# An antibody Fv against the Rv0324 HTH domain

The target is the ArsR-type HTH domain of the transcriptional regulator Rv0324 from Mycobacterium tuberculosis.

Target sequence: RKAALLDQVARVGKALANGRRLQILDLLAQGERAVEAIATATGMNLTTASANLQALKSGGLVEARREGTRQYYRIAGEDVARLFALVQVVADEHL

Starting Fv, numbered sequentially along each chain: VH: QITLKESGPTLVKPTQTLTLTCTFSGFSLNPSLTAFSWIRQPPGKALEWLALIGLGNKKNNNPSLKSRLTVTKDTSKNQVVLTMTNMDPVDTATYYCARRFPSGTFDYWGQGTLVTVSS VL: DIQMTQSPSSLSTSVGDRVTITCRASQGISEFLAWYQQKPGKAPKLLIYEADSLKSGVASRFSGSGSGTDFTFTISSLQPEDVATYFCQQTLSLPPTFGQGTKLEIK

The predicted pose of the binder on its target:
């Protein structure tokens, strides 16, 4: 129903409502990266990066895959990439 | 089979604008979820990264060339286009397009096109 | 920008010899380093990613090691077809930056 969909929409919004998570999305717009590379590039320790990546994944914004001993994250889809780009346009134009 | 091919002029005069097109095909991944870069190599010199166009058309330019570079992606035409203004003889190089692979590497490259800038 | 410095700039050795090339980053890059082979007139070929991971289809005589700022690329037994220029790339951050290369020749 519509109420359940709006709860899901709110979950997406909640995942976006954090500057560190937005920093991760900005990095992943360049392509898929290992957790360690994300941590180093964003200045987070590994635990903090992992926690933020789990929050993004729970919000449907990123996907994980494992290759060997490394875990890689990517933006979940083109619709997510366009959403993130549009949010940045809104912020730039209205704030 | 994944392929990339650069096309465009091979001779450009100083001050002119260079436009290069990279045509890609055979990708098993959704090309709208793939980042591409332009990378050049002056004769006998190191590779120099120029620009990246990523997901959601996120663009990053080499800061040393920022104002001279424009990159666009048209996934409906399977093309990435580089425009570089105010060409100078020091810009003579082989220009490559490349796919950005996980871990920040470049696993597929075009053959490259030599662009000579001279009077 | 993270600068990459390779050593040596050229190397001449014999078939069957062990070859070692080094790459140093101007700041820590963890293991996010790649090695490429480039033959004259051709595009680079990715050999090793993440310092020590061999790309599929690459001969096992090629290997890499290191982390932080100091990295090593090794050919365990040089073959005639290995004549090329080899270079590293830091793969951590933009702009990605490349070593100047090591030209490898056979005596």
């Amino acid at each position: 129903r519509k109420a359940a969909l709006l709860d899901q929409v709110a979950r997406v919004g909640k995942a976006l409502a954090n500057g560190r998570r937005l920093q991760i999305l900005d990095l992943l717009a360049q392509g898929e990266r290992a957790v360690e590379a994300i941590a180093t590039a964003t200045g987070m320790n590994l635990t903090t990066a992992s926690a933020n990546l789990q929050a993004l994944k729970s919000g449907g914004l990123v996907e994980a895959r494992r290759e060997g001993t490394r875990q890689y994250y990517r933006i979940a889809g083109e619709d997510v990439a366009r959403l993130f780009a549009l949010v940045q346009v809104v912020a730039d134009e209205h704030l | 089979q994944i392929t990339l091919k650069e096309s465009g002029p091979t001779l450009v005069k100083p001050t002119q604008t260079l436009t290069l097109t990279c045509t890609f095909s055979g990708f098993s991944l959704n090309p709208s979820l793939t980042a591409f870069s332009w990378i050049r190599q002056p004769p006998g010199k190191a590779l120099e990264w120029l620009a990246l166009i990523g997901l959601g058309n996120k663009k990053n330019n080499n800061p040393s060339l920022k104002s001279r570079l424009t990159v666009t992606k048209d996934t409906s035409k399977n093309q990435v286009v580089l425009t570089m203004t105010n060409m100078d003889p020091v810009d003579t190089a082989t220009y490559y397009c490349a796919r950005r692979f996980p871990s920040g590497t470049f696993d597929y490259w075009g053959q490259g096109t030599l662009v000579t800038v001279s009077s | 920008d993270i600068q990459m410095t390779q050593s040596p700039s050229s190397l001449s050795t014999s078939v069957g010899d062990r070859v070692t090339i080094t790459c140093r980053a101007s700041q820590g890059i963890s293991e996010f380093l790649a090695w490429y082979q480039q033959k004259p007139g051709k595009a680079p070929k990715l050999l090793i990613y993440e310092a020590d991971s061999l790309k599929s289809g690459v001969a096992s005589r090629f290997s890499g090691s290191g982390s932080g700022t100091d990295f090593t690329f090794t050919i365990s037994s040089l073959q005639p077809e290995d004549v090329a220029t080899y270079f590293c790339q830091q793969t951590l951050s933009l702009p990605p930056t490349f070593g100047q290369g090591t030209k490898l020749e056979i005596k």

All structures and effects on binding here are computed, and none has been tested experimentally.

## The heavy-chain loops around target A29 and Q30

The first step is H:N60→H in CDR-H2 (H: and L: mark the heavy and light chains; target residues have no prefix). In a word, the prediction is neutral. Either side chain only grazes Q30, and the starting design remains the parent.

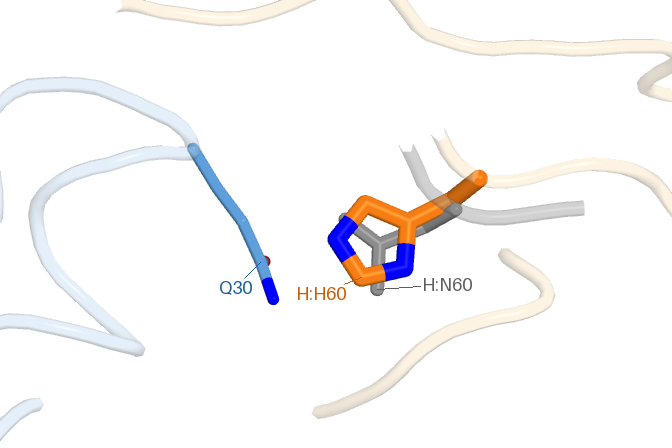
H:N60→H beside Q30, with the old side chain gray, the new one orange and the target blue. Here and below, any dashes link polar atoms that lie close in one sampled model; only those that persist from model to model count as bonds in the text.

In terms of predicted binding, H:L55→Y is a step backward. The leucine lies against A29 and I75 and makes a main-chain hydrogen bond with A29. The tyrosine variant cannot be placed reliably, so a preference for the smaller aliphatic side chain is only an inference.

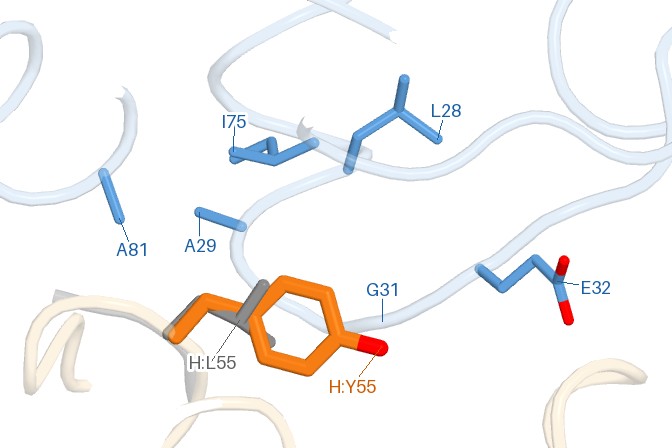
H:L55→Y with A29, G31 and I75.

On this prediction, H:S32→G with H:G104→Y would weaken binding. In the parent, the CDR-H1 serine rests on E78 and the CDR-H3 glycine skims R33. The variant has no dependable pose, and I cannot apportion the loss.

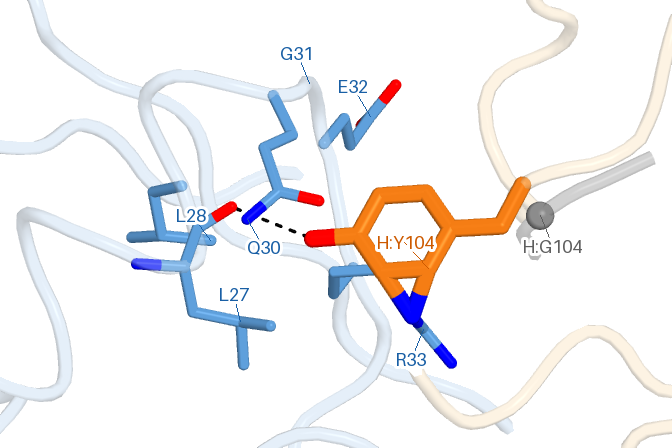
H:G104→Y with L27, Q30 and R33.

## The heavy chain at E32, E67 and neighboring surfaces

If I had to sum up the prediction for H:P102→K in a word, it'd be neutral. Lysine keeps this CDR-H3 position against E32 and Y72 and adds a salt bridge to E67. It also approaches the positive R65, which may offset the attraction.

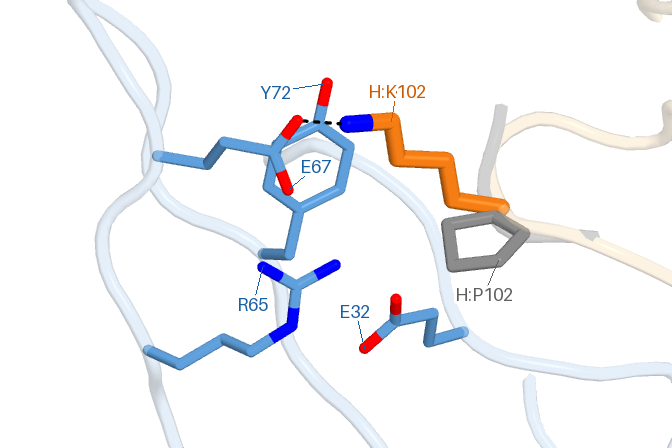
H:P102→K among E32, R65, E67 and Y72.

For modeled binding, H:A35→P with H:P102→R is a slight improvement, and it becomes the parent. The CDR-H1 proline packs against Q30, which alanine hardly reached. Arginine bridges to both E32 and E67, though R65 is close, and H:S103 gains a main-chain bond with E32. Either substitution could be responsible.

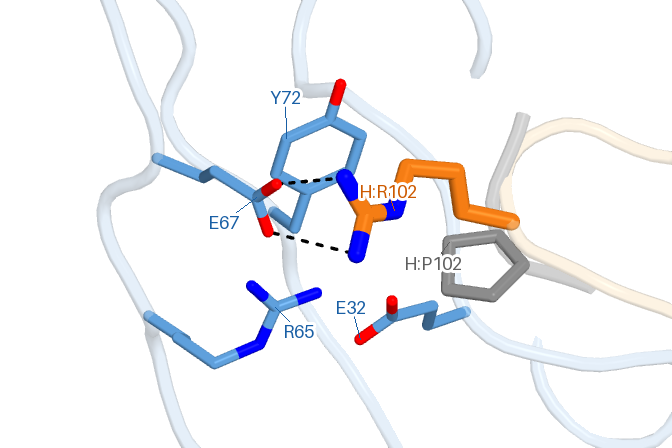
H:P102→R among E32, R65, E67 and Y72.

By the model's estimate, H:L33→M would strengthen binding, and it is carried forward. Both side chains reach from CDR-H1 to G77 and E78, so the contacts don't explain the gain. Flexible, unbranched methionine may simply fit that surface more comfortably.

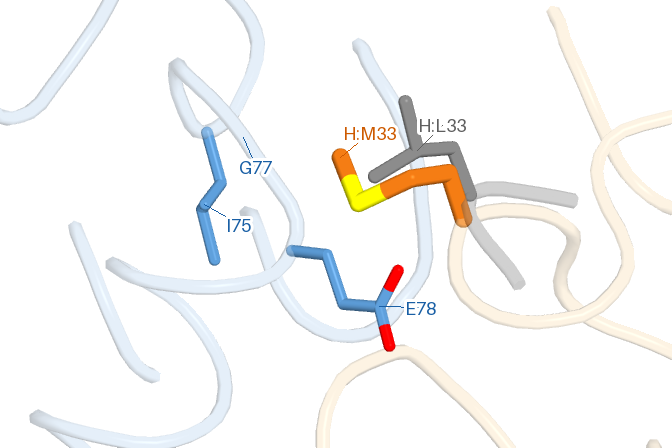
H:L33→M beside I75, G77 and E78.

For H:P35→Q with H:L55→G, the short version of the prediction is much worse. No trustworthy pose emerges. Glycine removes the side chain that covered A29 and I75, while glutamine replaces the rigid ring against Q30, and either could unsettle the interface.

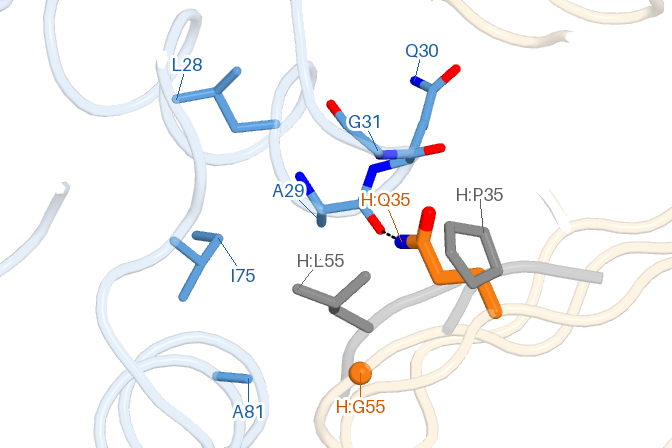
H:P35→Q and H:L55→G around A29, Q30 and I75.

In predicted binding, the combination of H:R100→I, H:S103→G and L:S53→T improves on the parent and replaces it. Isoleucine only brushes Q30, but it removes a positive charge from beside R33. Glycine keeps the main-chain bond with E32, and the CDR-L2 threonine just reaches R70. Relief of repulsion is my reading, although nothing isolates it.

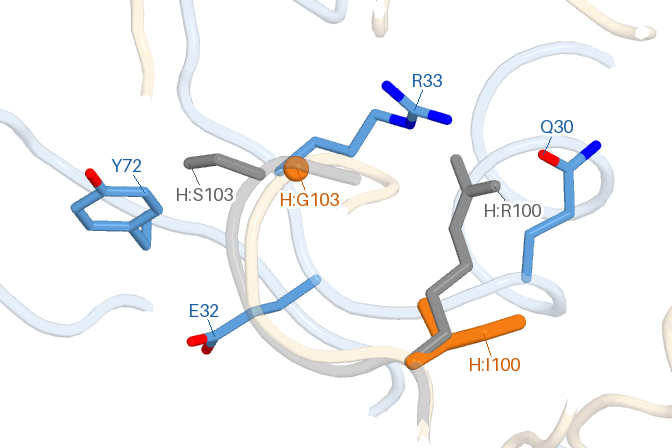
H:R100→I and H:S103→G with Q30, E32 and R33.

## The light-chain edge and the CDR-H3 patch

On this prediction, L:S30→G with L:E31→I would make binding weaker. CDR-L1 gives up a faint contact with T40 and trades its salt bridge to R70 for a glancing touch. Light-chain packing on T40, A41 and Q30 also goes, so the cost may lie in how the loops sit as a whole.

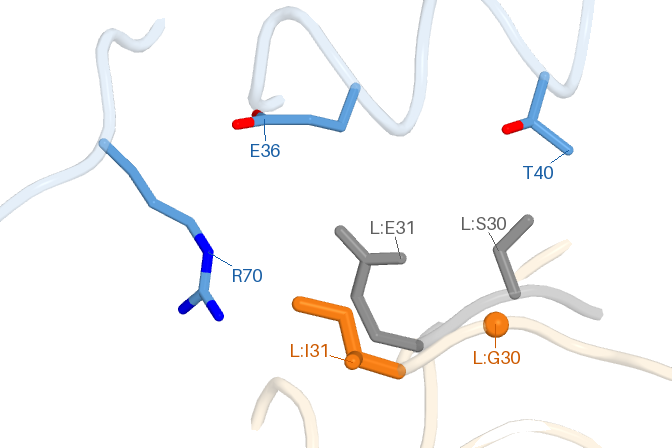
L:S30→G and L:E31→I near E36, T40 and R70.

My one word for the predicted effect of H:R102→F is worse. Phenylalanine lies against E32, R65, E67 and Y72 but cannot make arginine's salt bridges. A wholly nonpolar ring seems a poor exchange on so charged a patch.

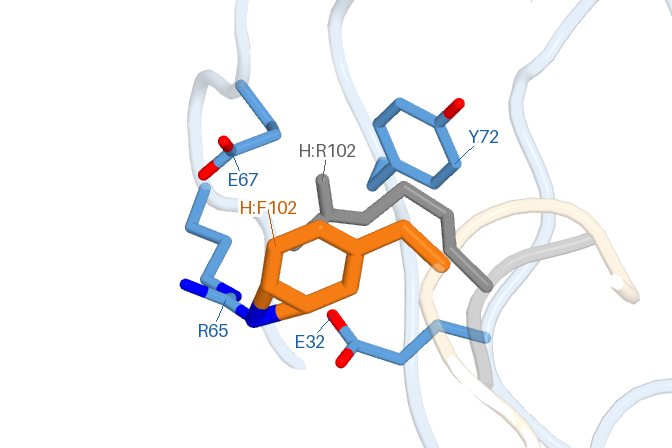
H:R102→F among E32, R65, E67 and Y72.

In computed binding, L:F32→Y with L:T91→Q is neither a gain nor a loss, so the parent stays. Tyrosine keeps the packing on helical E36 and A37 and bonds to the A37 backbone, but leaves T40. In CDR-L3, the backbone bond from position 91 to R33 disappears. These changes may cancel.

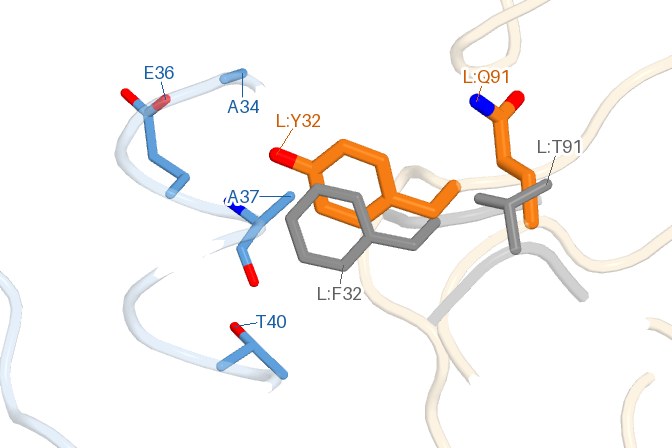
L:F32→Y and L:T91→Q with A34, E36, A37 and T40.

As modeled, H:S32→G with H:R102→K would weaken binding. Glycine loses serine's hydrogen bond and packing with E78, and lysine bridges to E67 but not E32. Each gives up a polar interaction with a carboxylate, and either could account for the drop.

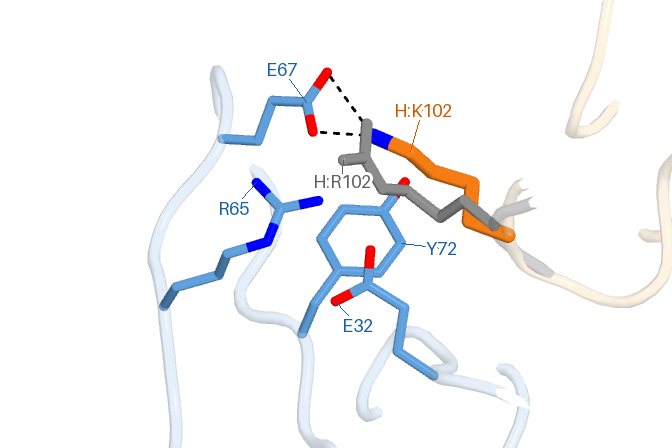
H:R102→K among E32, R65, E67 and Y72.

Put briefly, H:L55→Y with H:R102→N is predicted to be far worse. Asparagine hydrogen-bonds to Y72 but forfeits the salt bridges. Tyrosine keeps leucine's contacts and adds G31, yet packing elsewhere on E78, Q30 and T40 is lost. Since tyrosine was unfavorable alone, I suspect its bulk shifts the fit, with the lost charge perhaps adding to the cost.

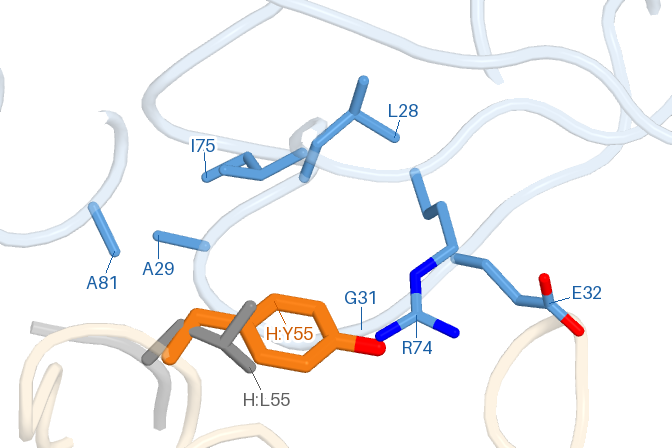
H:L55→Y with A29, G31, R74 and I75.

In predicted binding, H:R102→Y, L:E31→K and L:L92→M together come out level with the parent and are not kept. Tyrosine covers the charged patch and, unlike phenylalanine, hydrogen-bonds to R65. Lysine puts a like charge beside R70, but L:D52 picks up a salt bridge there, and methionine holds T40 without A41. The new polar contacts may compensate for the lost ones.

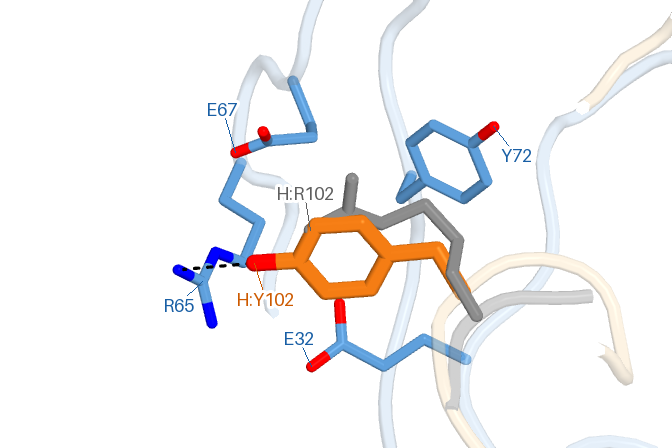
H:R102→Y among E32, R65, E67 and Y72.

## Q30 and the light chain's partners

On this prediction, H:L52→Q with L:F32→R would loosen binding. Glutamine still packs against Q30, which gains hydrogen bonds from CDR-H2. Arginine, however, loses the aromatic ring's contacts with E36 and T40 and brings positive charge near R70. The L:E31 bridge to R70 and the L:E50 contacts with Y72 also vanish, so I suspect the light-chain change.

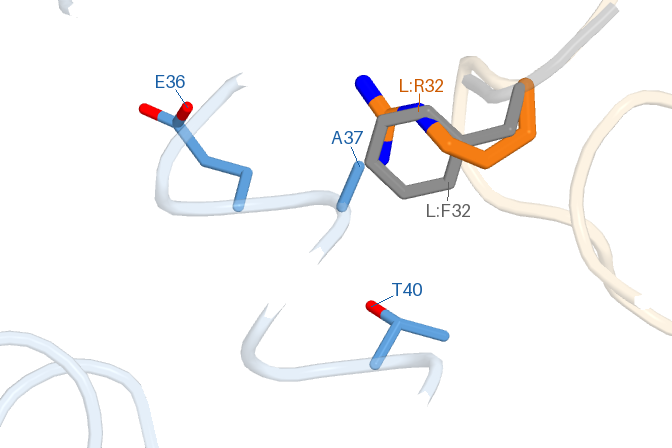
L:F32→R beside E36, A37 and T40.

If I had to sum up the prediction for H:G104→Y with L:E31→I, it'd be far better, and both are kept. Where glycine merely skimmed R33, tyrosine packs against Q30 and hydrogen-bonds to it, and H:N60 now bonds to Q30 too. Isoleucine exchanges the R70 salt bridge for packing on that residue. Each substitution appeared earlier in a losing pair, with another partner and parent, so context seems to matter and neither earns sole credit.

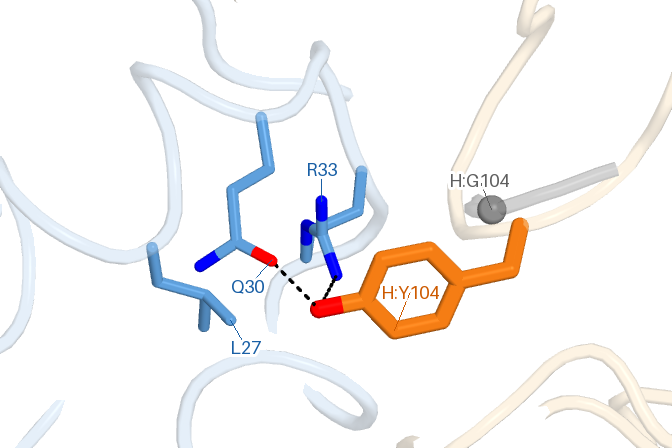
H:G104→Y with L27, Q30 and R33.

In terms of modeled binding, H:P35→L with the framework substitution L:Y49→R is a setback. Leucine reaches G31 as well as Q30, while arginine turns a hydrogen bond with E67 into a salt bridge and bonds to Y72. But H:L52, L:F32 and L:E50 lose their packing on Q30, A34 and R70 respectively, which may outweigh those additions.

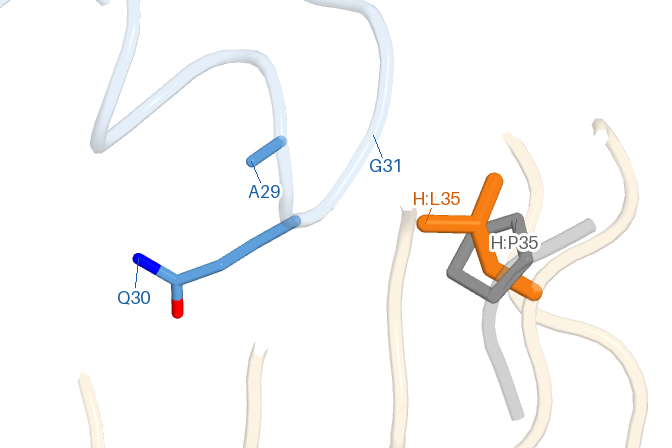
H:P35→L beside A29, Q30 and G31.

## The whole interface

The best design carries H:L33→M, H:A35→P, H:R100→I, H:P102→R, H:S103→G, H:G104→Y, L:E31→I and L:S53→T. Its interface is modeled with confidence, and it is predicted to bind far better than the start.

Final sequence: VH: QITLKESGPTLVKPTQTLTLTCTFSGFSLNPSMTPFSWIRQPPGKALEWLALIGLGNKKNNNPSLKSRLTVTKDTSKNQVVLTMTNMDPVDTATYYCARIFRGYTFDYWGQGTLVTVSS VL: DIQMTQSPSSLSTSVGDRVTITCRASQGISIFLAWYQQKPGKAPKLLIYEADTLKSGVASRFSGSGSGTDFTFTISSLQPEDVATYFCQQTLSLPPTFGQGTKLEIK

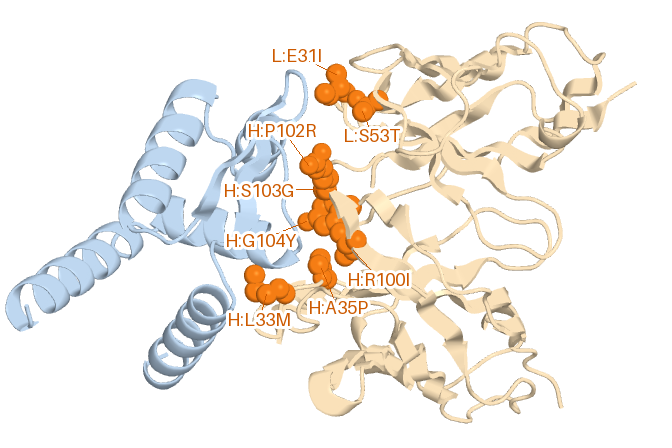
The final complex, with the target pale blue, the binder pale orange and the changed side chains as orange spheres.

The predictions favor enclosing Q30 with packing from H:P35, H:L52 and H:Y104, and with hydrogen bonds from H:Y104 and H:N60. Nearby, they favor leucine at H:55 against A29 and I75, methionine at H:33 over G77 and E78, and a small hydrogen-bonding serine at H:32 for E78.

At H:102 they favor arginine spanning E32 and E67, though tyrosine holds level in one combination. On the light chain they favor an aromatic L:32 against E36 and A37, with acidic L:E50 and L:D52 pairing with R70 while L:I31 packs against it.

The models argue against tyrosine or glycine at H:55 and phenylalanine at H:102. More tentatively, since these changes were never isolated, they also disfavor glycine at H:32 or L:30, and arginine at H:100 or L:32, where it faces the target's own R33 or R70.